# Swapping residues in a nanobody against a Salmonella DUF551 protein

A tryptophan on a target loop offers its broad ring for a binder to gather around. It belongs to a DUF551 domain-containing protein from Salmonella enterica, and our binder is a nanobody. Every structure and outcome here is computed, with no binding measurements involved.

Target sequence: MVATGATNSPVTPDGWIRCSERMPNDKDYVWCWGKSYGWTECDTFEGYYDWSRNKWWAVTDDVEEPASKVTHWMLLPEPPQQEVK

Starting nanobody: QVQLVESGGGLVQAGGSLRLSCAASGFTVSSYIMHWYRQAPGKEREWVAAILSGNGNTHYADSVKGRFTISRDNAKNTVYLQMNSLKPEDTAVYYCNVGIDDDSGDGVNYWGQGTQVTVSS

The two are predicted to dock like this:
């Protein structure tokens, strides 16, 4: 359950979750608020947190770059596909 | 400058307990996510537990849930790992870790020297 501890992990306006309150699951792709490598200001990017390395990574155009200053994250929306078996 | 010093490792029989300590200097432990990792000989380093900045919420690897507890004492600037119900597979060098971003936007990981935990059957 992604919301385990939701009563103890308040969500900021617009669905952002503070890293100081709750971290995402290992290597799950999420929207991040922080800096991709070389950025001078924070902005949004798609990335993931690697628990095994204590590292955030930004993913752009099939390239992974280190990320830093990630203070907030947000779940990506589920794809608009039905599960067909 | 950032330093992490682990202590409290040793030899213990299976089913026993140990408490590891990580004394931190050069930063405030409550301002960053603090982690414990471990590495057994010939194996990749494995994440064990984390305590988040701010509210102090904790996370654990599945292999240690219910047996290990991470905590911190902000007055002593120290992080702990209480290890109960120890098993031989918990044998490893245990490392304290913090990631601190520099002004250039790189994240820098800092590691302690490690403390050996050996669990005999």

Numbering runs sequentially along each chain, without an antibody scheme. That tryptophan is the target's W51, met by the binder's H35, W47, A50 and H59. All swaps are in the nanobody, whose binding loops are CDR1, CDR2 and CDR3. Each design modifies the current lead, initially the starting sequence, and its swaps carry forward only if it outperforms that lead.

## L to E at position 52, D to L at position 101

Q: What if a leucine and an acid trade roles?

A: Predicted binding is much weaker. In CDR2, L52 lies against target residues S20 through M23, while D101 in CDR3 touches the target's S68 and K69 and hydrogen-bonds to the K69 backbone. The variant has no reliable pose, so its contacts are unknown.

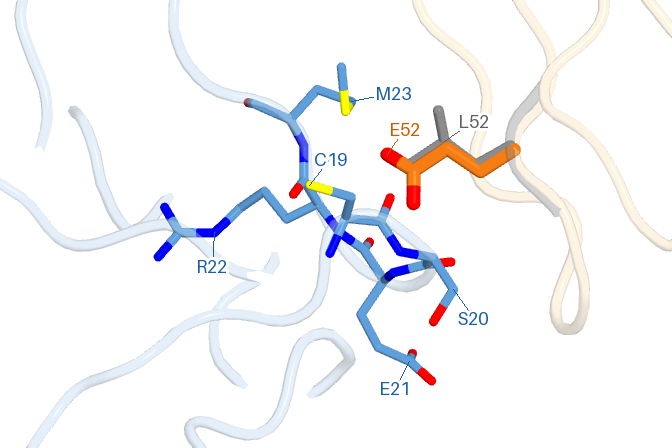
L to E at position 52, overlaid on the earlier pose near target C19 through M23, with the old side chain gray, the new orange and target residues blue. In every panel, a dashed line is a polar contact in that particular model; the text counts only contacts that most of the models share.

## S to G at position 53, D to G at position 106

Q: How do two glycines fare?

A: The design underperforms in silico. The binder's S53 grazes target S20, and its D106 rests on target Y37. Glycines may loosen both loops, but the new pose is too uncertain to tell.

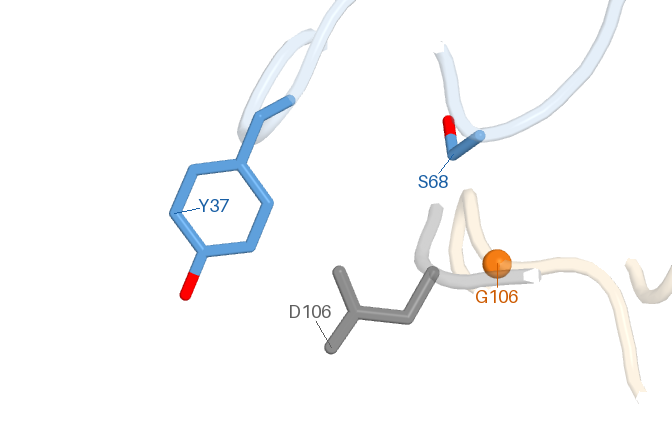
D to G at position 106, near target Y37 and S68.

## L to Q at position 52, D to N at position 101

Q: What about neutral amides?

A: The calculation strongly disfavors them, leaving placement uncertain. Glutamine makes the binder's leucine contact polar, and asparagine removes a charge that may complement target K69.

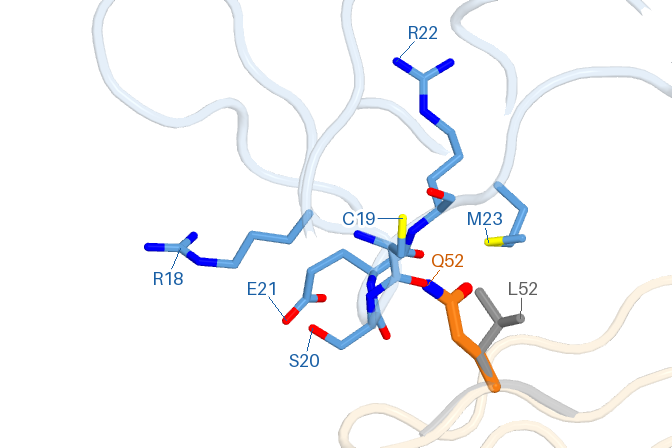
L to Q at position 52, overlaid near target S20 through M23.

## S to N at position 53, N to D at position 55

Q: How do neighboring polar swaps in CDR2 fare?

A: Predicted binding is much stronger, making this the current lead. The binder's N53 settles against target S20, which serine only brushed. D55 makes no lasting contact, where asparagine skimmed target S20 and E21. The binder's H59 also gains packing and a backbone hydrogen bond with target M23. The loop may sit better, though neither swap can be credited alone.

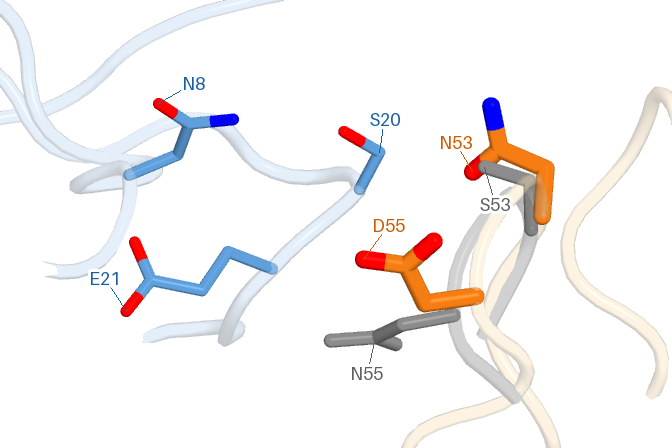
S to N at position 53 and N to D at position 55, near target S20 and E21.

## L to E at position 52, G to D at position 54

Q: What do more acids do in CDR2?

A: This design badly underperforms in silico, without a dependable pose. The binder's G54 has no stable contact to lose, but replacing L52 could put negative charge beside target E21.

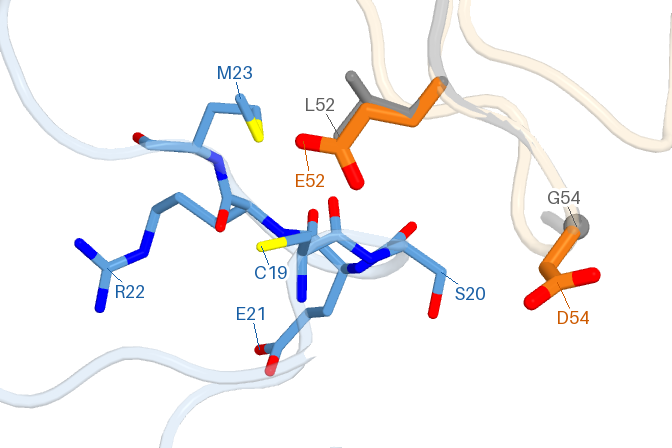
L to E at position 52 and G to D at position 54, overlaid near target S20 through M23.

## L to Y at position 52, H to R at position 59

Q: How do larger CDR2 side chains fare?

A: Predicted binding is far weaker. The binder's H59 bridges target M23 and W51, and L52 also touches M23. Crowding is plausible, but no trustworthy pose confirms it.

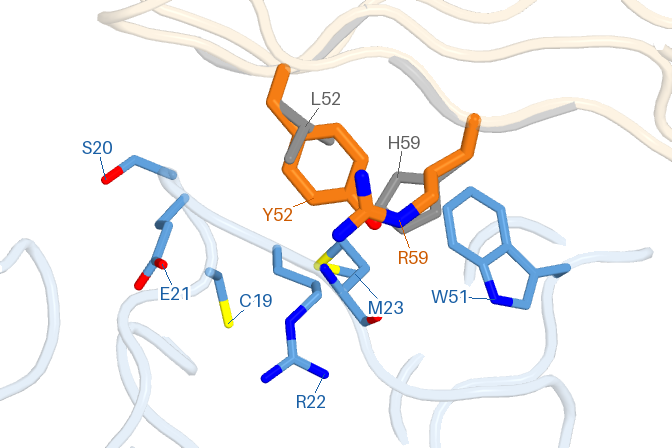
L to Y at position 52 and H to R at position 59, overlaid near target M23 and W51.

## S to G at position 104, G to R at position 107

Q: What if CDR3 loses a serine and gains an arginine?

A: The pair is favored by the calculation and becomes the current lead. The binder's G107 only skims target K55, whereas R107 packs against target N54 and hydrogen-bonds to it, even as the binder's H35 loses its own bond there. G104 gives up serine's faint touch on target Y37 and G38. Arginine's reach and hydrogen-bond donors plausibly help, though the swaps arrive together.

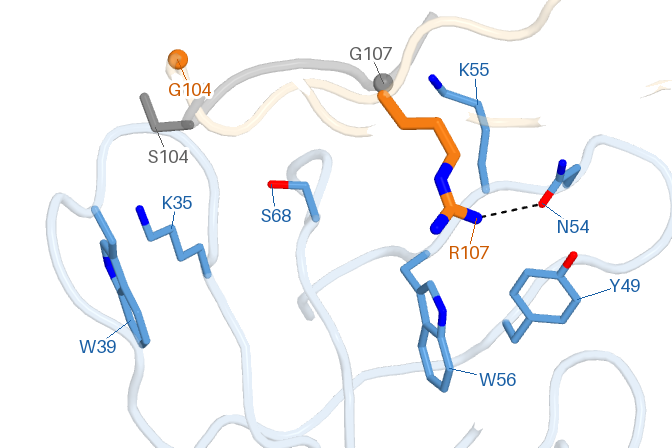
G to R at position 107 and S to G at position 104, near target N54 and K55.

## H to K at position 35, D to W at position 101

Q: What about lysine in CDR1 and tryptophan in CDR3?

A: The calculation heavily disfavors them and cannot place the nanobody reliably. The binder's H35 hydrogen-bonds to target Y49 and packs against W51 and N54, a fit flexible lysine may not reproduce. Tryptophan also removes the acid beside target K69.

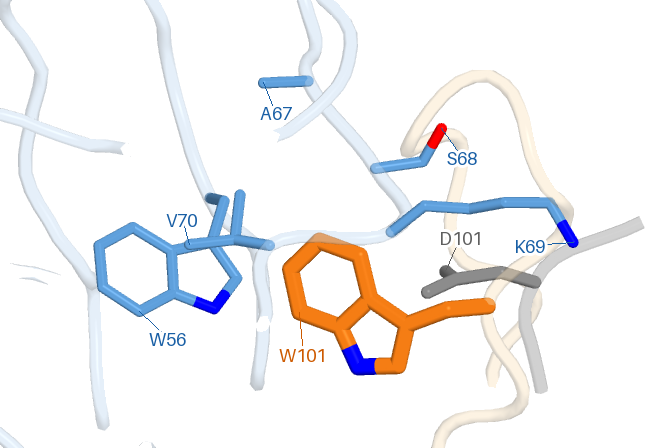
D to W at position 101, overlaid near target S68 and K69.

## D to L at position 103, D to G at position 106

Q: What happens when CDR3 drops two acids?

A: Predicted binding is much weaker, and the pose is doubtful. In the current lead, D103 only grazes target K69, and D106 target K55 and S68. Such slight contacts do not explain the result.

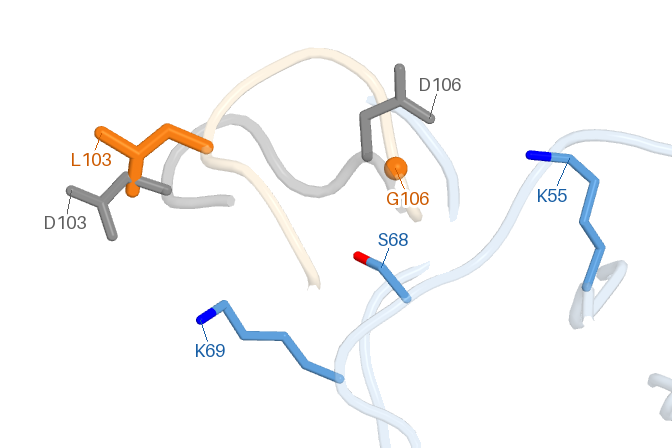
D to G at position 106 and D to L at position 103, overlaid near target K55, S68 and K69.

## I to Y at position 33, G to F at position 105

Q: How do two aromatic rings fare?

A: They underperform in silico. In CDR1, Y33 keeps isoleucine's contact with target M23 and adds C19. In CDR3, F105 keeps glycine's backbone hydrogen bond to target S68 and adds packing on target Y37. The binder's D103 and G104 gain contacts too, while L52 loses target E21. A broader interface need not be favored, and these contacts leave the decline unexplained.

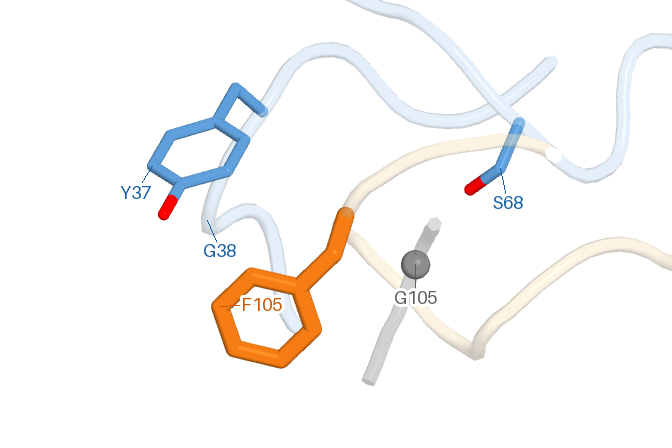
G to F at position 105, near target Y37 and S68.

## N to S at position 53, R to G at position 107

Q: What if two starting residues return?

A: Predicted binding weakens sharply. The binder's S53 again only brushes target S20, and G107 trades arginine's hold on target N54 for a backbone hydrogen bond to K55. This suggests N53, R107 or both matter, since D55 and G104 remain.

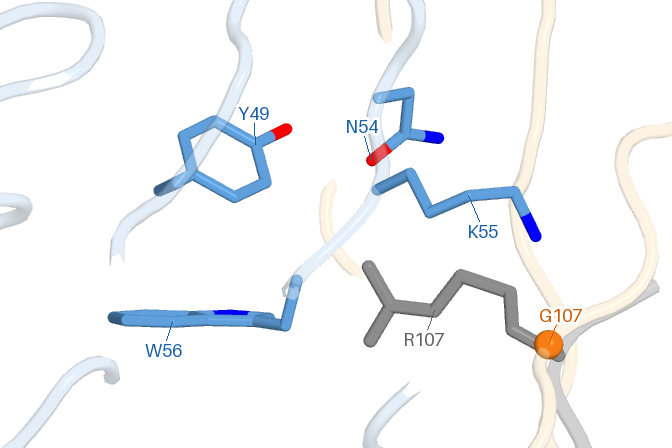
R to G at position 107, near target N54 and K55.

## L to H at position 52, N to R at position 57

Q: How do histidine and arginine suit CDR2?

A: They are strongly disfavored by the calculation, with no clear pose. Besides replacing L52, the design removes the binder's N57, which hydrogen-bonds to the backbone of target E21. Arginine may be too long for that role.

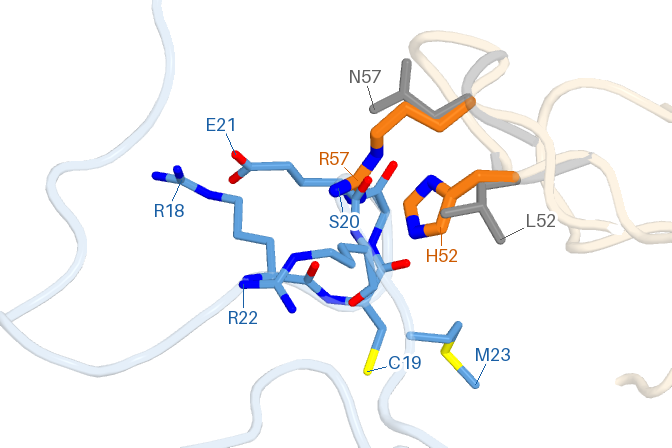
L to H at position 52 and N to R at position 57, overlaid near target S20 through M23.

## L to I at position 52, N to I at position 53

Q: What about adjacent isoleucines?

A: The design greatly underperforms in silico, and its pose is unreliable. Isoleucine keeps leucine's hydrophobicity but branches closer to the backbone, so shape may matter. Losing the binder's N53 beside target S20 could equally be responsible.

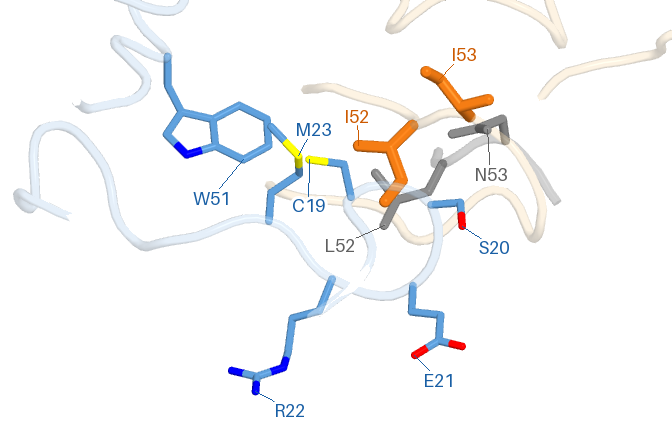
L to I at position 52 and N to I at position 53, near target S20 through M23.

## D to N at position 101, G to H at position 105

Q: How do an amide and a histidine fare in CDR3?

A: Predicted binding is far weaker, with placement unresolved. Asparagine preserves the size of the binder's D101 but not its charge, while histidine adds bulk where G105's backbone bonds to target S68.

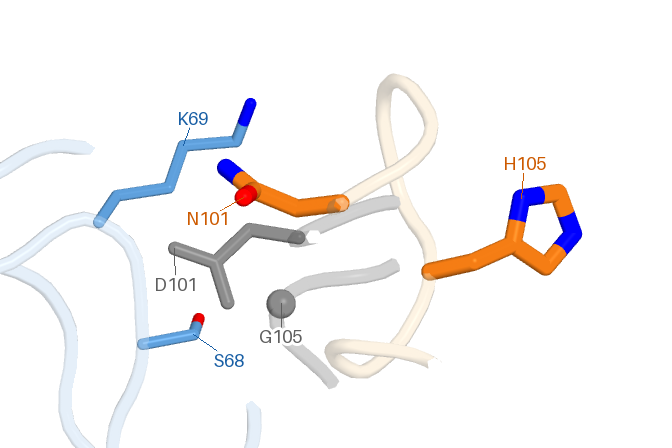
G to H at position 105 and D to N at position 101, overlaid near target S68 and K69.

## D to Y at position 103, G to E at position 105

Q: What if an acid moves along CDR3 and tyrosine takes its place?

A: The calculation disfavors this by a wide margin. The binder's D103 has little contact to lose, but replacing G105 might restrict the loop beside target S68. Without a credible pose, that remains a guess.

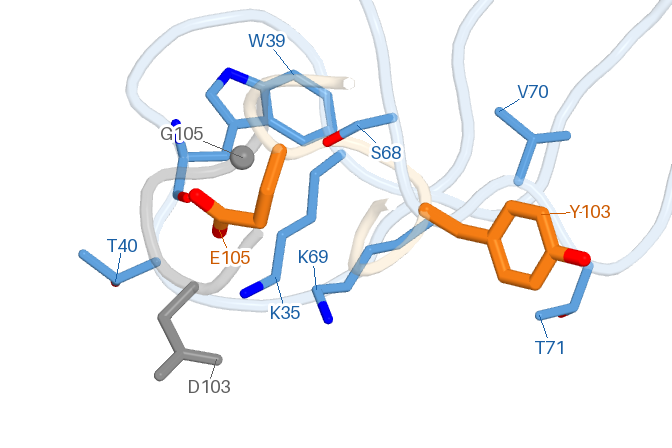
G to E at position 105 and D to Y at position 103, overlaid near target S68 and K69.

## N to I at position 57, D to Y at position 101

Q: What about less polar residues in both loops?

A: They underperform severely in silico, yielding no dependable pose. Both original residues hydrogen-bond to the target's backbone, at E21 and K69 respectively. Isoleucine's side chain cannot do so, and tyrosine is much longer than aspartate.

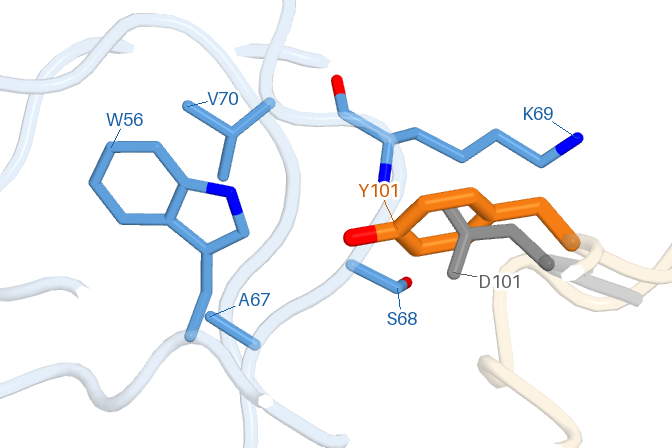
D to Y at position 101, overlaid near target S68 and K69.

## L to W at position 52, G to F at position 99

Q: How do large rings fare in CDR2 and CDR3?

A: Predicted binding is much weaker. The binder's L52 already meets target S20 through M23, and G99 skims target N54. The rings may lack room, though the pose is too uncertain to show it.

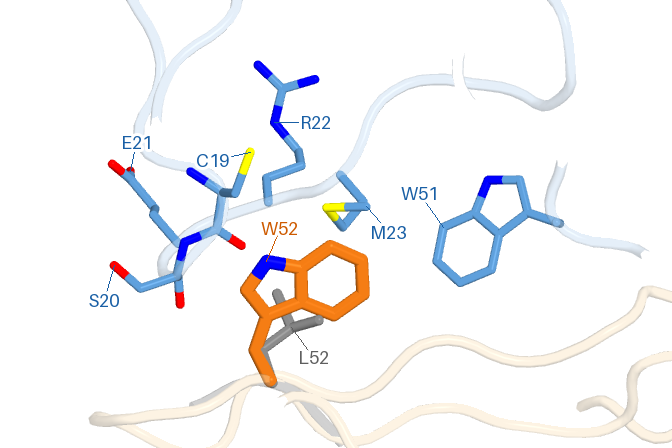
L to W at position 52, overlaid near target S20 through M23 and W51.

## What this target wants

The best design overall carries N53, D55, G104 and R107. It far outperforms the start in silico, with a confidently modelled interface.

Final nanobody: QVQLVESGGGLVQAGGSLRLSCAASGFTVSSYIMHWYRQAPGKEREWVAAILNGDGNTHYADSVKGRFTISRDNAKNTVYLQMNSLKPEDTAVYYCNVGIDDDGGDRVNYWGQGTQVTVSS

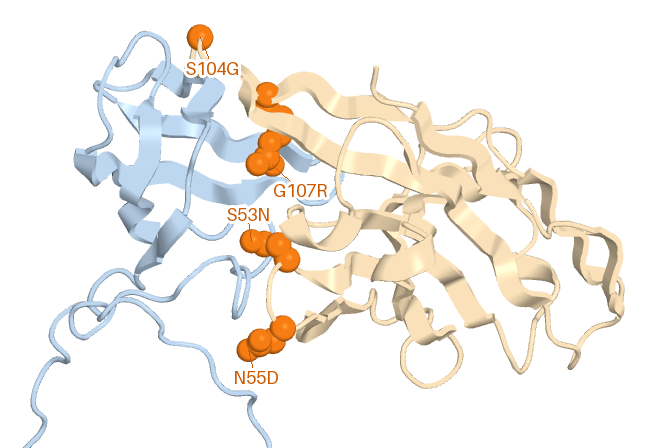
The final complex, with the target pale blue, the binder pale orange and side chains differing from the start as orange spheres.

The predictions favor surrounding target W51 with the binder's H35, W47, A50 and H59, and meeting target N54 with hydrogen-bonding partners: the binder's Y37, N97, R107 and N109. Along target S20 through M23, they favor hydrophobic I33 and L52 beside polar N53, N57 and H59. At target S68 and K69, they favor a short acid at binder position 101 and glycine at 105.

Avoid replacing the binder's L52 or D101, or adding bulky rings at the interface: every such design is disfavored by the calculation. Because swaps come in pairs and many variants lack a reliable pose, these remain inferred preferences.